This site, on a DUF177 domain-containing protein from Flavobacteriia, posed a problem of mixed chemistry. A binder had to cover greasy target residues, among them Phe33, Ile35, Val121 and Trp161, while also satisfying an acidic stretch, Asp95 to Glu97, with Glu117 close by. Nonpolar side chains suited the first kind of surface and positive charge the second, and the two lay near enough that one binder helix had to serve both. All structures and binding outcomes described here were computed, not measured, and would need experiments to confirm them.

The target sequence was: MHKNLDIPFVGLKQGVHNFNFEISNTFFDAFPFSIVEKGSISVELSLDKKDTLMIGSYKVTGTVVSNCVTCNEQFDAPISGEMKIYYKFGDENEDDENLIVLPPEAYKIEPAQQIYELITVSLSANPRHKEGECNQEVLSLLKRYQKEANENKNKEVDPRWDKLNKLNK

The starting binder, a 70-residue minibinder, was: SEVPRRIRDFFQDLMNYLDFAKRNGFTEEQVERGLIPLYEQERRIVPDEYKEPVSRLVRLMVKKLLREIQ

Here is the predicted structure of the unmutated complex.
């Protein structure tokens, strides 16, 4: 899937190893139904290799393209987040989103899925420009459009539709 | 690779609810109670082949909130 992000851990000494990745727009093309389509994100992965487990500490920092909730214009919304992933070897699956069970013969980890999930859970529910950064002409235009739409709705109460109203569904 | 509108709307509703719960100091029990209709929506709209990946994201988002309100 994203083979250039794979980390072979066979041959790594015990202890902490640091990896950096840069995420661009094409990264998201591989994820069906992704709610993130575009972004520029730096990833730091600190992999602590121990005797019987590994601990991956992921940190993301960057931007995703979002629509501002105030002016509805696209902008680069800042995101950041971190997440720990535990890797253990075995043949039993466990129901923990932060635990990955690797088969005994595994020689690499595949961070792409975890990176995608961390980016996604780091999104703001209501992204917006910093104060004063919305285009004032756009804000003025939206106010006029909203006023015109409200006046049209008031005038669109139309007697021709009254016979449908009596069904009262 | 465009996400269908219904799945995108679901995630927006989920994020709005979780943000609302955080701002209003919901307990874990209150958070879980308010998630019931969102879980029903998830089950209804998500295609079978993507139920697992979507469910993982939902659980990660909820887990992140629950850590933040502790």

In the starting model, two binder helices carried the contacts. On helix 1, Val3, Pro4 and Ile7 rested on the target's Phe33, Phe11 on Ile35, and Met15 and Asp19 on Ala125. On helix 3, Arg56, Arg59 and Lys63 met the acidic stretch, while Leu57, Leu60, Met61 and Lys64 covered the neighboring helix around Glu117, Thr120 and Val121. Each variant below was compared with the reference, meaning the best design up to that point.

The first variant carried arginine 8 to aspartate, on helix 1. In the reference, Arg8 formed a salt bridge with the target's Glu37. All told, the arginine 8 to aspartate variant was predicted to bind the target about as strongly as the reference, which was kept. Asp8 could not pair with Glu37, since both are negative, and made only slight contact with Ser34 and Ile35. The salt bridge probably contributed little to the predicted binding.

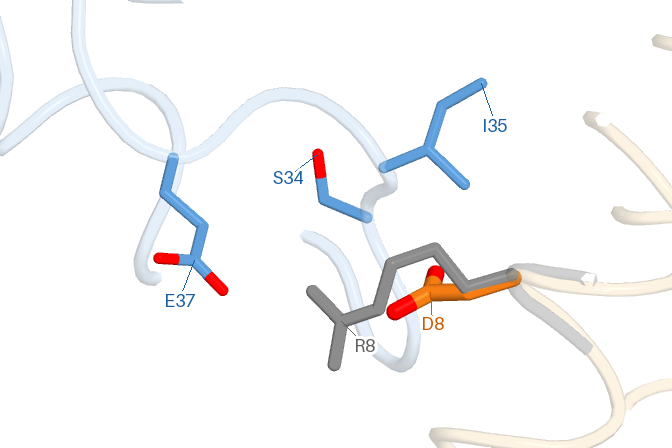
Close-up of arginine 8 to aspartate with target residues Ser34, Ile35 and Glu37; the old side chain is gray, the new one orange and the target's residues blue. Each close-up shows one of several predicted models, with close polar atoms joined by dashes; the text goes by what most predictions agree on, which may be fewer bonds.

On helix 3, the next substitution was arginine 59 to lysine. Arg59 lay against the target's Glu97 and formed a salt bridge with it. Our model suggested that arginine 59 to lysine did not appreciably affect recognition of the target, and the reference stayed as it was. Lys59 kept the contact and the salt bridge with Glu97 and added one with Asp95. Either positive side chain seemed able to serve this acidic patch.

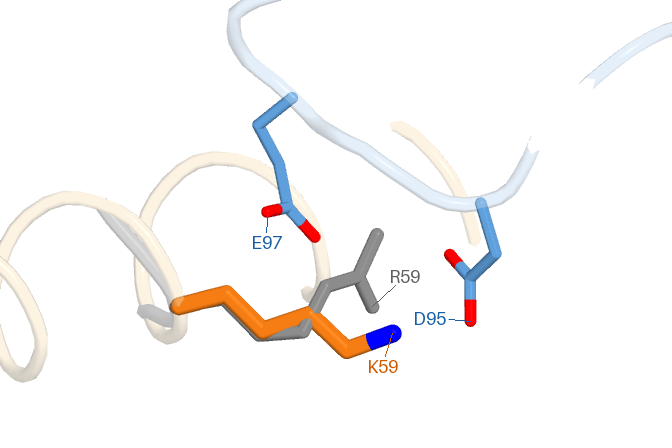
Close-up of arginine 59 to lysine with target residues Asp95 and Glu97.

Serine 1 to threonine changed the loop residue at the binder's N-terminus, which had no steady contact with the target. For this binder, serine 1 to threonine was predicted to be roughly binding-neutral, so the reference was unchanged. Thr1 made no steady contact either, which is probably why so little changed.

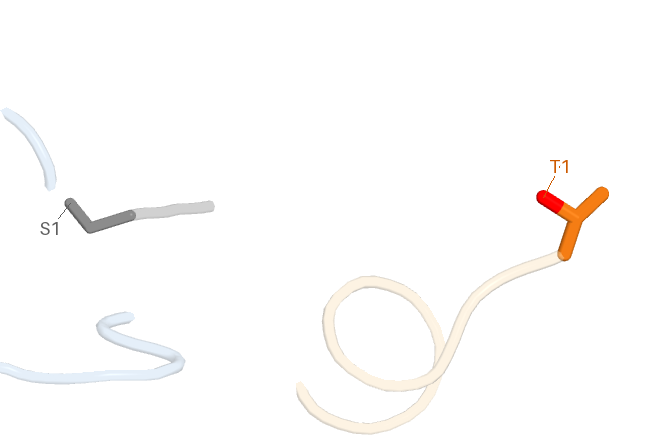
Close-up of serine 1 to threonine, with the old binder laid onto the new pose; no target residue is close enough to be drawn.

Arginine 56 to glutamine altered a central residue of helix 3. The Arg56 side chain hydrogen-bonded to the backbone of the target's Glu97, lay against that residue, and formed a salt bridge with Glu117. The predicted affinity of the arginine 56 to glutamine variant was sharply down, and Arg56 was retained. Gln56 kept only marginal contact with Glu97 and Glu117, and the binder's Lys63 also lost its salt bridge with Glu97. Glutamine is uncharged, so the loss of positive charge between two glutamates likely accounted for much of the drop.

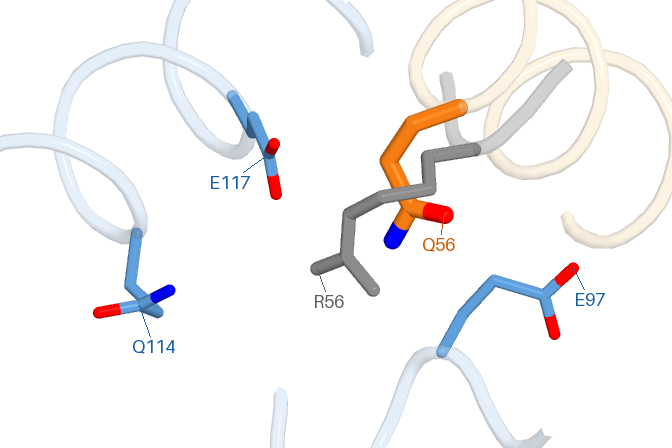
Close-up of arginine 56 to glutamine with target residues Glu97, Gln114 and Glu117.

One turn further along helix 3, the substitution was leucine 60 to glutamine. Leu60 rested on the target's Glu97 and Glu117. What leucine 60 to glutamine produced, where the target was concerned, was much weaker predicted binding, and the reference kept its leucine. Gln60 still lay against Glu97 and gained a hydrogen bond to Glu117, but the binder's Lys64 lost its packing on Val121. The new polar contact apparently did not repay the loss of a nonpolar side chain.

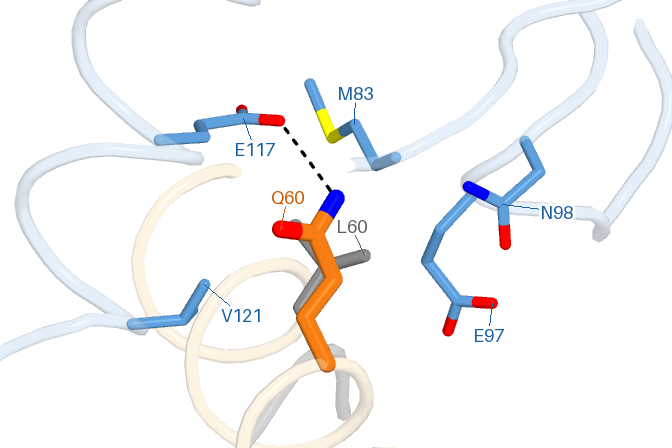
Close-up of leucine 60 to glutamine with target residues Met83, Glu97, Asn98, Glu117 and Val121.

Serine 1 to asparagine returned to the N-terminal loop, where Ser1 had no steady target contact. Carrying serine 1 to asparagine, the complex with the target was predicted to be about as stable as the reference, which stood. Asn1 also found no steady partner. As with threonine, a change this far from the target's surface probably had little to act on.

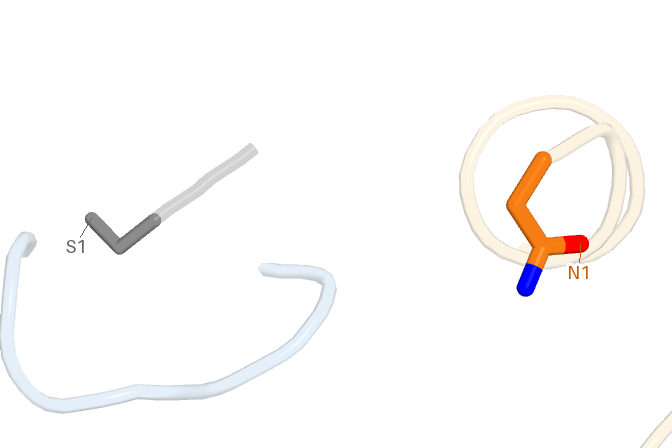
Close-up of serine 1 to asparagine, with the old binder laid onto the new pose; no target residue is close enough to be drawn.

Near the start of helix 1, proline 4 was changed to alanine. Pro4 packed against the target's Phe33. All told, the proline 4 to alanine variant was predicted to bind with about the same strength, and the reference was retained. The binder's pose shifted, yet Ala4 still touched Phe33. A small nonpolar side chain was probably sufficient for that contact.

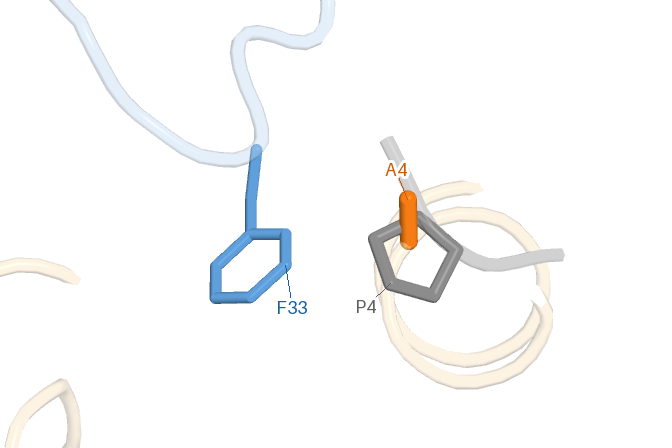
Close-up of proline 4 to alanine with target residue Phe33.

Phenylalanine 11 to leucine exchanged one nonpolar side chain for another on helix 1. Phe11 lay on the target's Ile35. Our model suggested that phenylalanine 11 to leucine enhanced recognition of the target, and Leu11 was carried forward in a new reference. Leu11 packed on Phe33 instead. Around it, Val54 gained contact with Phe33, Pro4 moved from Phe33 to Pro32, and Arg8 exchanged its salt bridge with Glu37 for packing on Ser34; Val3 lost its contact with Phe33. The smaller, nonaromatic leucine may have suited this greasy patch better.

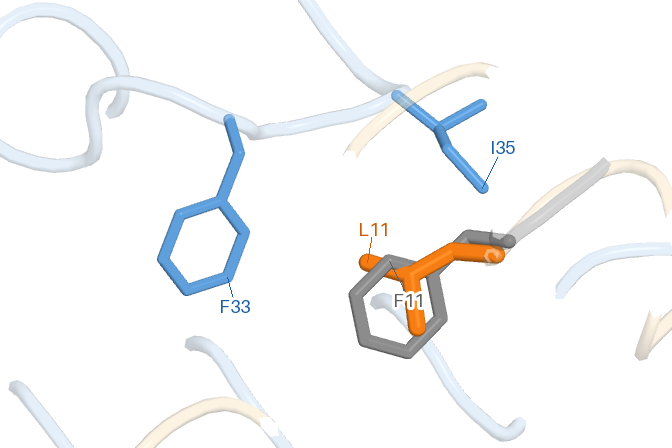
Close-up of phenylalanine 11 to leucine with target residues Phe33 and Ile35, and the old binder laid onto the new pose.

Lysine 63 to asparagine was made on helix 3. In the new reference, Lys63 packed on the target's Glu97, formed a salt bridge with it, and hydrogen-bonded to Asn98. For this binder, lysine 63 to asparagine was predicted to make little difference to binding, and the reference kept Lys63. Asn63 hydrogen-bonded to Glu97, while the neighboring Lys64 exchanged its packing on Val121 for a hydrogen bond to that residue's backbone. The retained polar contact with Glu97 may have offset the lost charge.

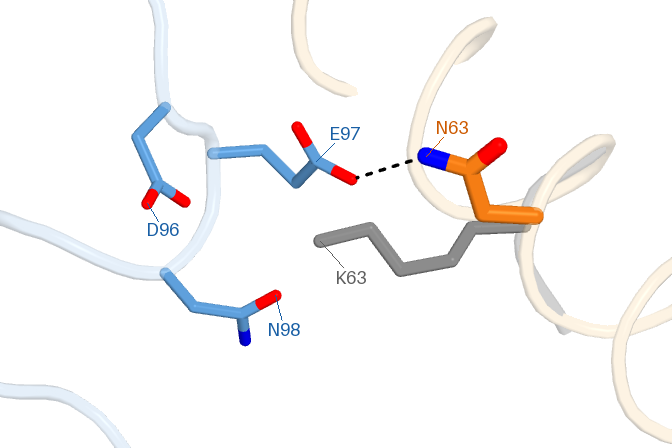
Close-up of lysine 63 to asparagine with target residues Asp96, Glu97 and Asn98.

Leucine 60 to phenylalanine placed a bulkier nonpolar group where Leu60 rested on the target's Glu97 and Glu117. The predicted affinity of the leucine 60 to phenylalanine variant was far lower, and the leucine stayed. Phe60 touched more of the target, reaching Met83 and Val121 as well as both glutamates, but Arg56 lost its packing on Glu97 and its hydrogen bond to that residue's backbone. The larger ring probably crowded out this neighboring interaction.

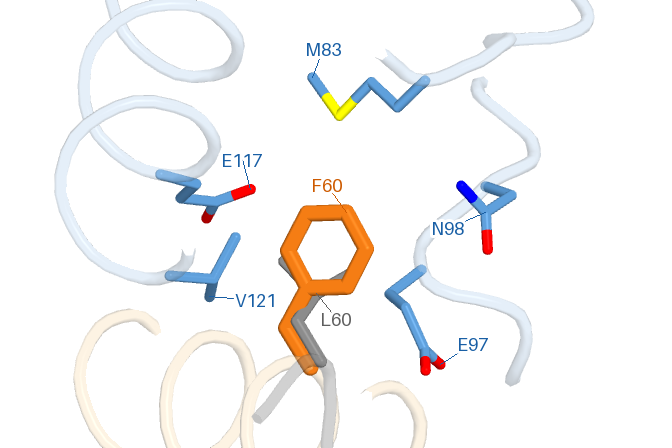
Close-up of leucine 60 to phenylalanine with target residues Met83, Glu97, Asn98, Glu117 and Val121.

Toward the end of helix 1, aspartate 19 was changed to leucine. Asp19 lay against the target's Ala125 and hydrogen-bonded to Asn126. What aspartate 19 to leucine produced, where the target was concerned, was much weaker predicted binding, and Asp19 was kept. Leu19 still packed on Ala125 but could not hydrogen-bond through its side chain. The binder's Arg23 picked up a hydrogen bond to Asn126, evidently not enough to compensate for the loss of the polar aspartate.

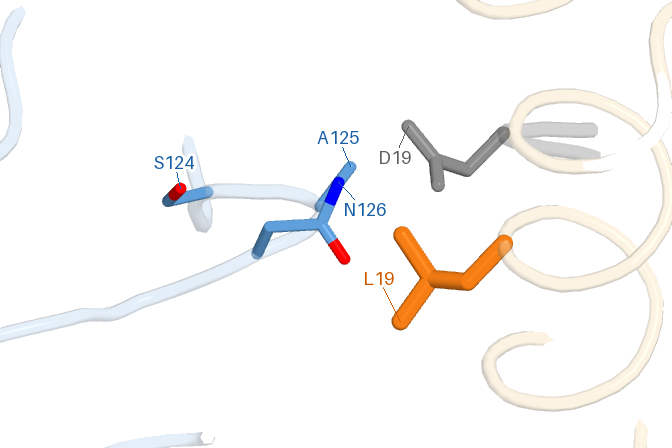
Close-up of aspartate 19 to leucine with target residues Ser124, Ala125 and Asn126.

Methionine 15 to arginine put a charged side chain in the middle of helix 1, where Met15 packed on the target's Leu123 and Ala125. Carrying methionine 15 to arginine, the complex with the target was predicted to be less stable than the reference, which kept its methionine. Arg15 lay against Ile35 and Leu123, and the binder's Arg56 lost its packing on Glu97. Placing a positive charge among nonpolar residues was a likely cost.

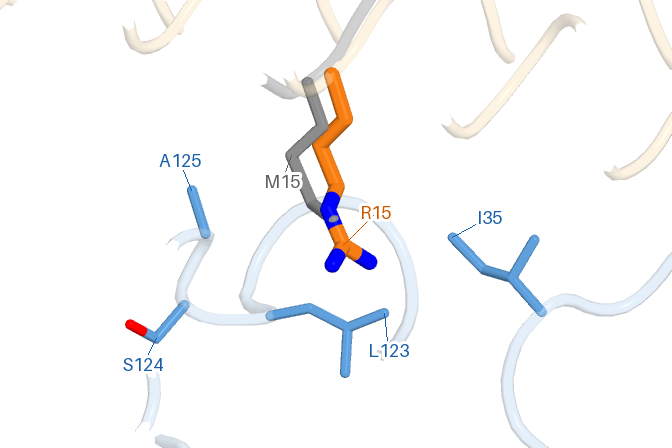
Close-up of methionine 15 to arginine with target residues Ile35, Leu123, Ser124 and Ala125.

Beside it on helix 1, asparagine 16 was changed to glutamine. Asn16 rested on the target's Trp161. All told, the asparagine 16 to glutamine variant was predicted to bind the target more strongly, and Gln16 joined Leu11 in the reference. The Gln16 side chain hydrogen-bonded to the backbone of Ala125 and to Asn126. Gln12 gained packing on Ile35, although Arg56 lost its packing on Glu97. Glutamine's extra length probably helped it reach these polar partners.

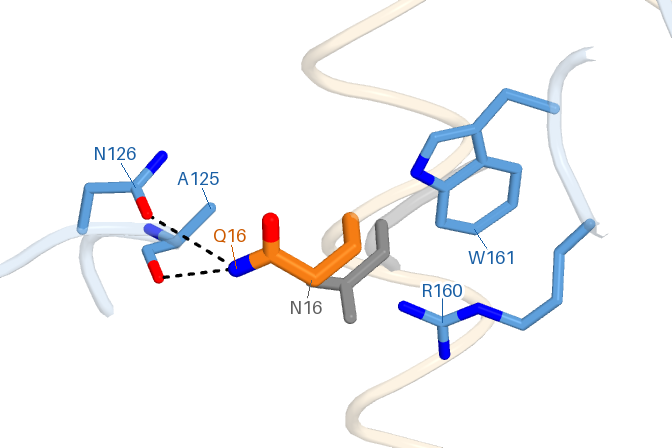
Close-up of asparagine 16 to glutamine with target residues Ala125, Asn126, Arg160 and Trp161.

Glutamate 52 to arginine reversed a charge on helix 3, at a residue with no steady target contact. Our model suggested that glutamate 52 to arginine enhanced recognition of the target, and Arg52 was carried forward with Leu11 and Gln16. Arg52 itself only grazed Asn93. Elsewhere, Arg56 regained its packing on Glu97, while Met15 lost contact with Leu123, Gln16 its hydrogen bond to Asn126, and Lys63 its salt bridge with Asp96. These contacts do not clearly explain the gain, but removing a negative charge near an acidic surface may have helped.

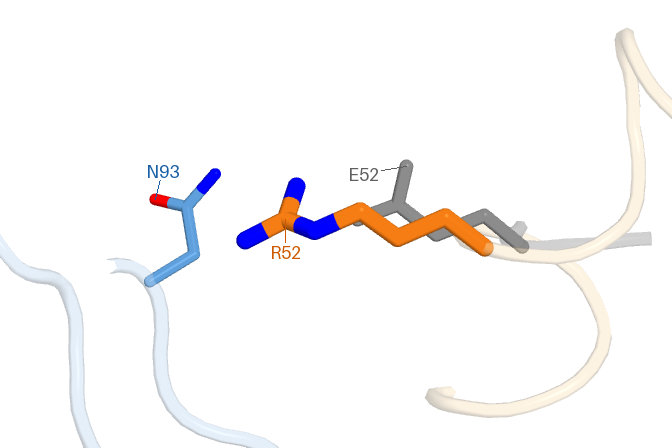
Close-up of glutamate 52 to arginine with target residue Asn93.

Glutamine 12 to leucine, on helix 1, replaced a polar side chain that packed on the target's Ile35. For this binder, glutamine 12 to leucine was predicted to be close to binding-neutral, and the reference kept Gln12. Leu12 packed on the same isoleucine, so the main contact was preserved, which plausibly explains the similar result.

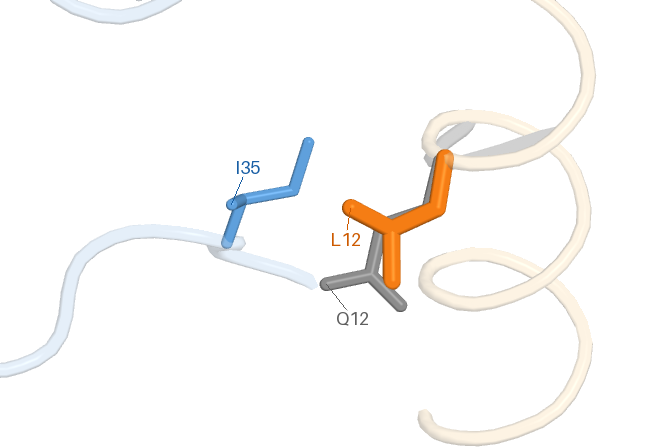
Close-up of glutamine 12 to leucine with target residue Ile35.

Arginine 52 to glutamine revisited helix 3, where Arg52 made only slight contact with the target's Asn93. The predicted affinity of the arginine 52 to glutamine variant was essentially flat, and Arg52 stayed. Gln52 made no steady contact. A positive charge therefore did not appear essential here, which would fit the idea that losing the original glutamate mattered more.

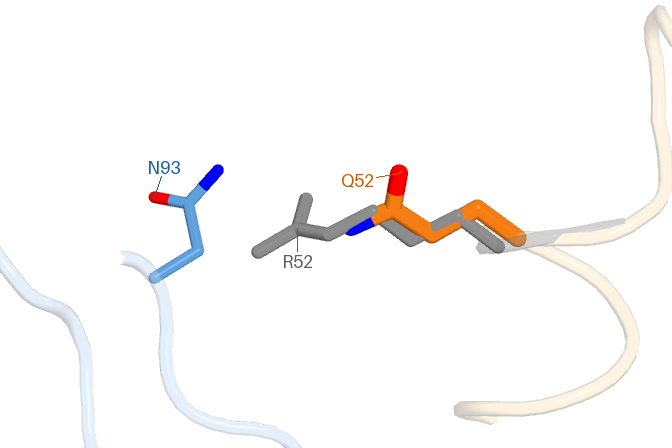
Close-up of arginine 52 to glutamine with target residue Asn93.

Leucine 60 to glutamate introduced a negative charge where Leu60 packed on the target's Met83, Glu97 and Glu117. What leucine 60 to glutamate produced, where the target was concerned, was much weaker predicted binding, and the reference was unchanged. Glu60 made only loose contact with Met83, Glu97, Asn98 and Val121, and Arg56 again lost its packing on Glu97 and its hydrogen bond to that backbone. Repulsion between the new carboxylate and the target's glutamates was a likely contributor.

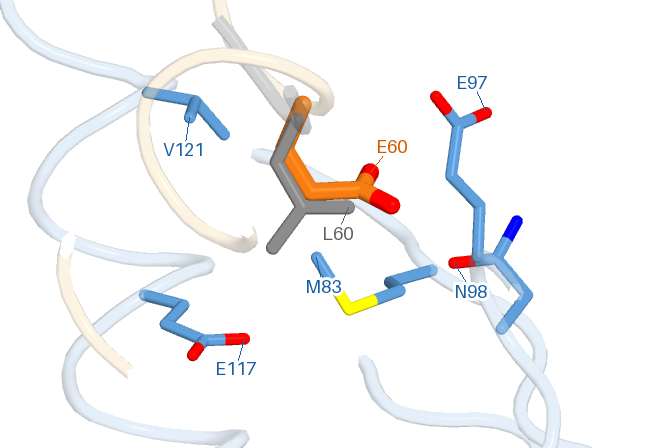
Close-up of leucine 60 to glutamate with target residues Met83, Glu97, Asn98, Glu117 and Val121.

The best design overall therefore combined phenylalanine 11 to leucine, asparagine 16 to glutamine and glutamate 52 to arginine, and was predicted to bind far more strongly than the starting binder. Its sequence was: SEVPRRIRDFLQDLMQYLDFAKRNGFTEEQVERGLIPLYEQERRIVPDEYKRPVSRLVRLMVKKLLREIQ

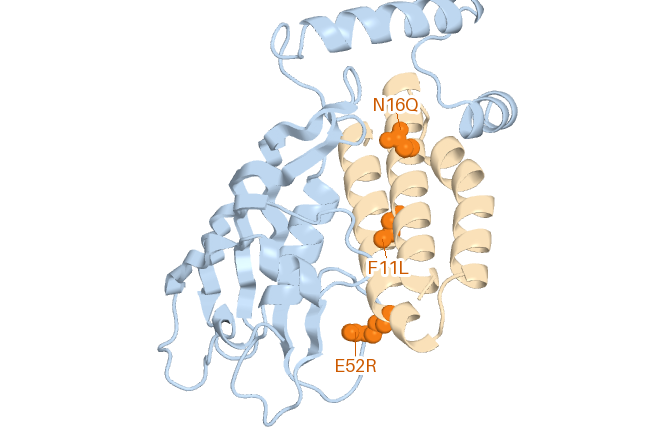
The whole final complex, with the target in pale blue, the binder in pale orange, and the side chains that differ from the start shown as orange spheres.

Taken together, the predictions favored a binder that set a leucine beside a positive charge on helix 3. Leu60 was the least forgiving position tested: glutamine, phenylalanine and glutamate all lowered predicted binding greatly, so a nonpolar side chain of moderate size was preferred over polar, bulkier or acidic ones. Arg56, between the target's Glu97 and Glu117, was best left as arginine, at least in preference to glutamine. At position 59, lysine served about as well as arginine, and position 63 tolerated asparagine.

On helix 1, the predictions favored leucine over phenylalanine at position 11 near Phe33, and methionine over arginine at position 15 near Ala125. They also favored polar side chains facing Ala125 and Asn126: aspartate rather than leucine at 19, and glutamine rather than asparagine at 16. Position 52 improved when glutamate was replaced, with arginine and glutamine nearly equivalent, though the contacts left the reason uncertain. Positions 1, 4, 8 and 12 accepted the changes tried with little effect. Other residues in the final interface, such as Ile7 and Tyr50 on Phe33 and Phe20 on Trp161, were never varied, so their importance remains untested. The main things to avoid, on these predictions, were acidic groups facing the target's glutamates, charge placed in the nonpolar patch at position 15, and any change that pulled Arg56 away from Glu97 without a clear gain elsewhere.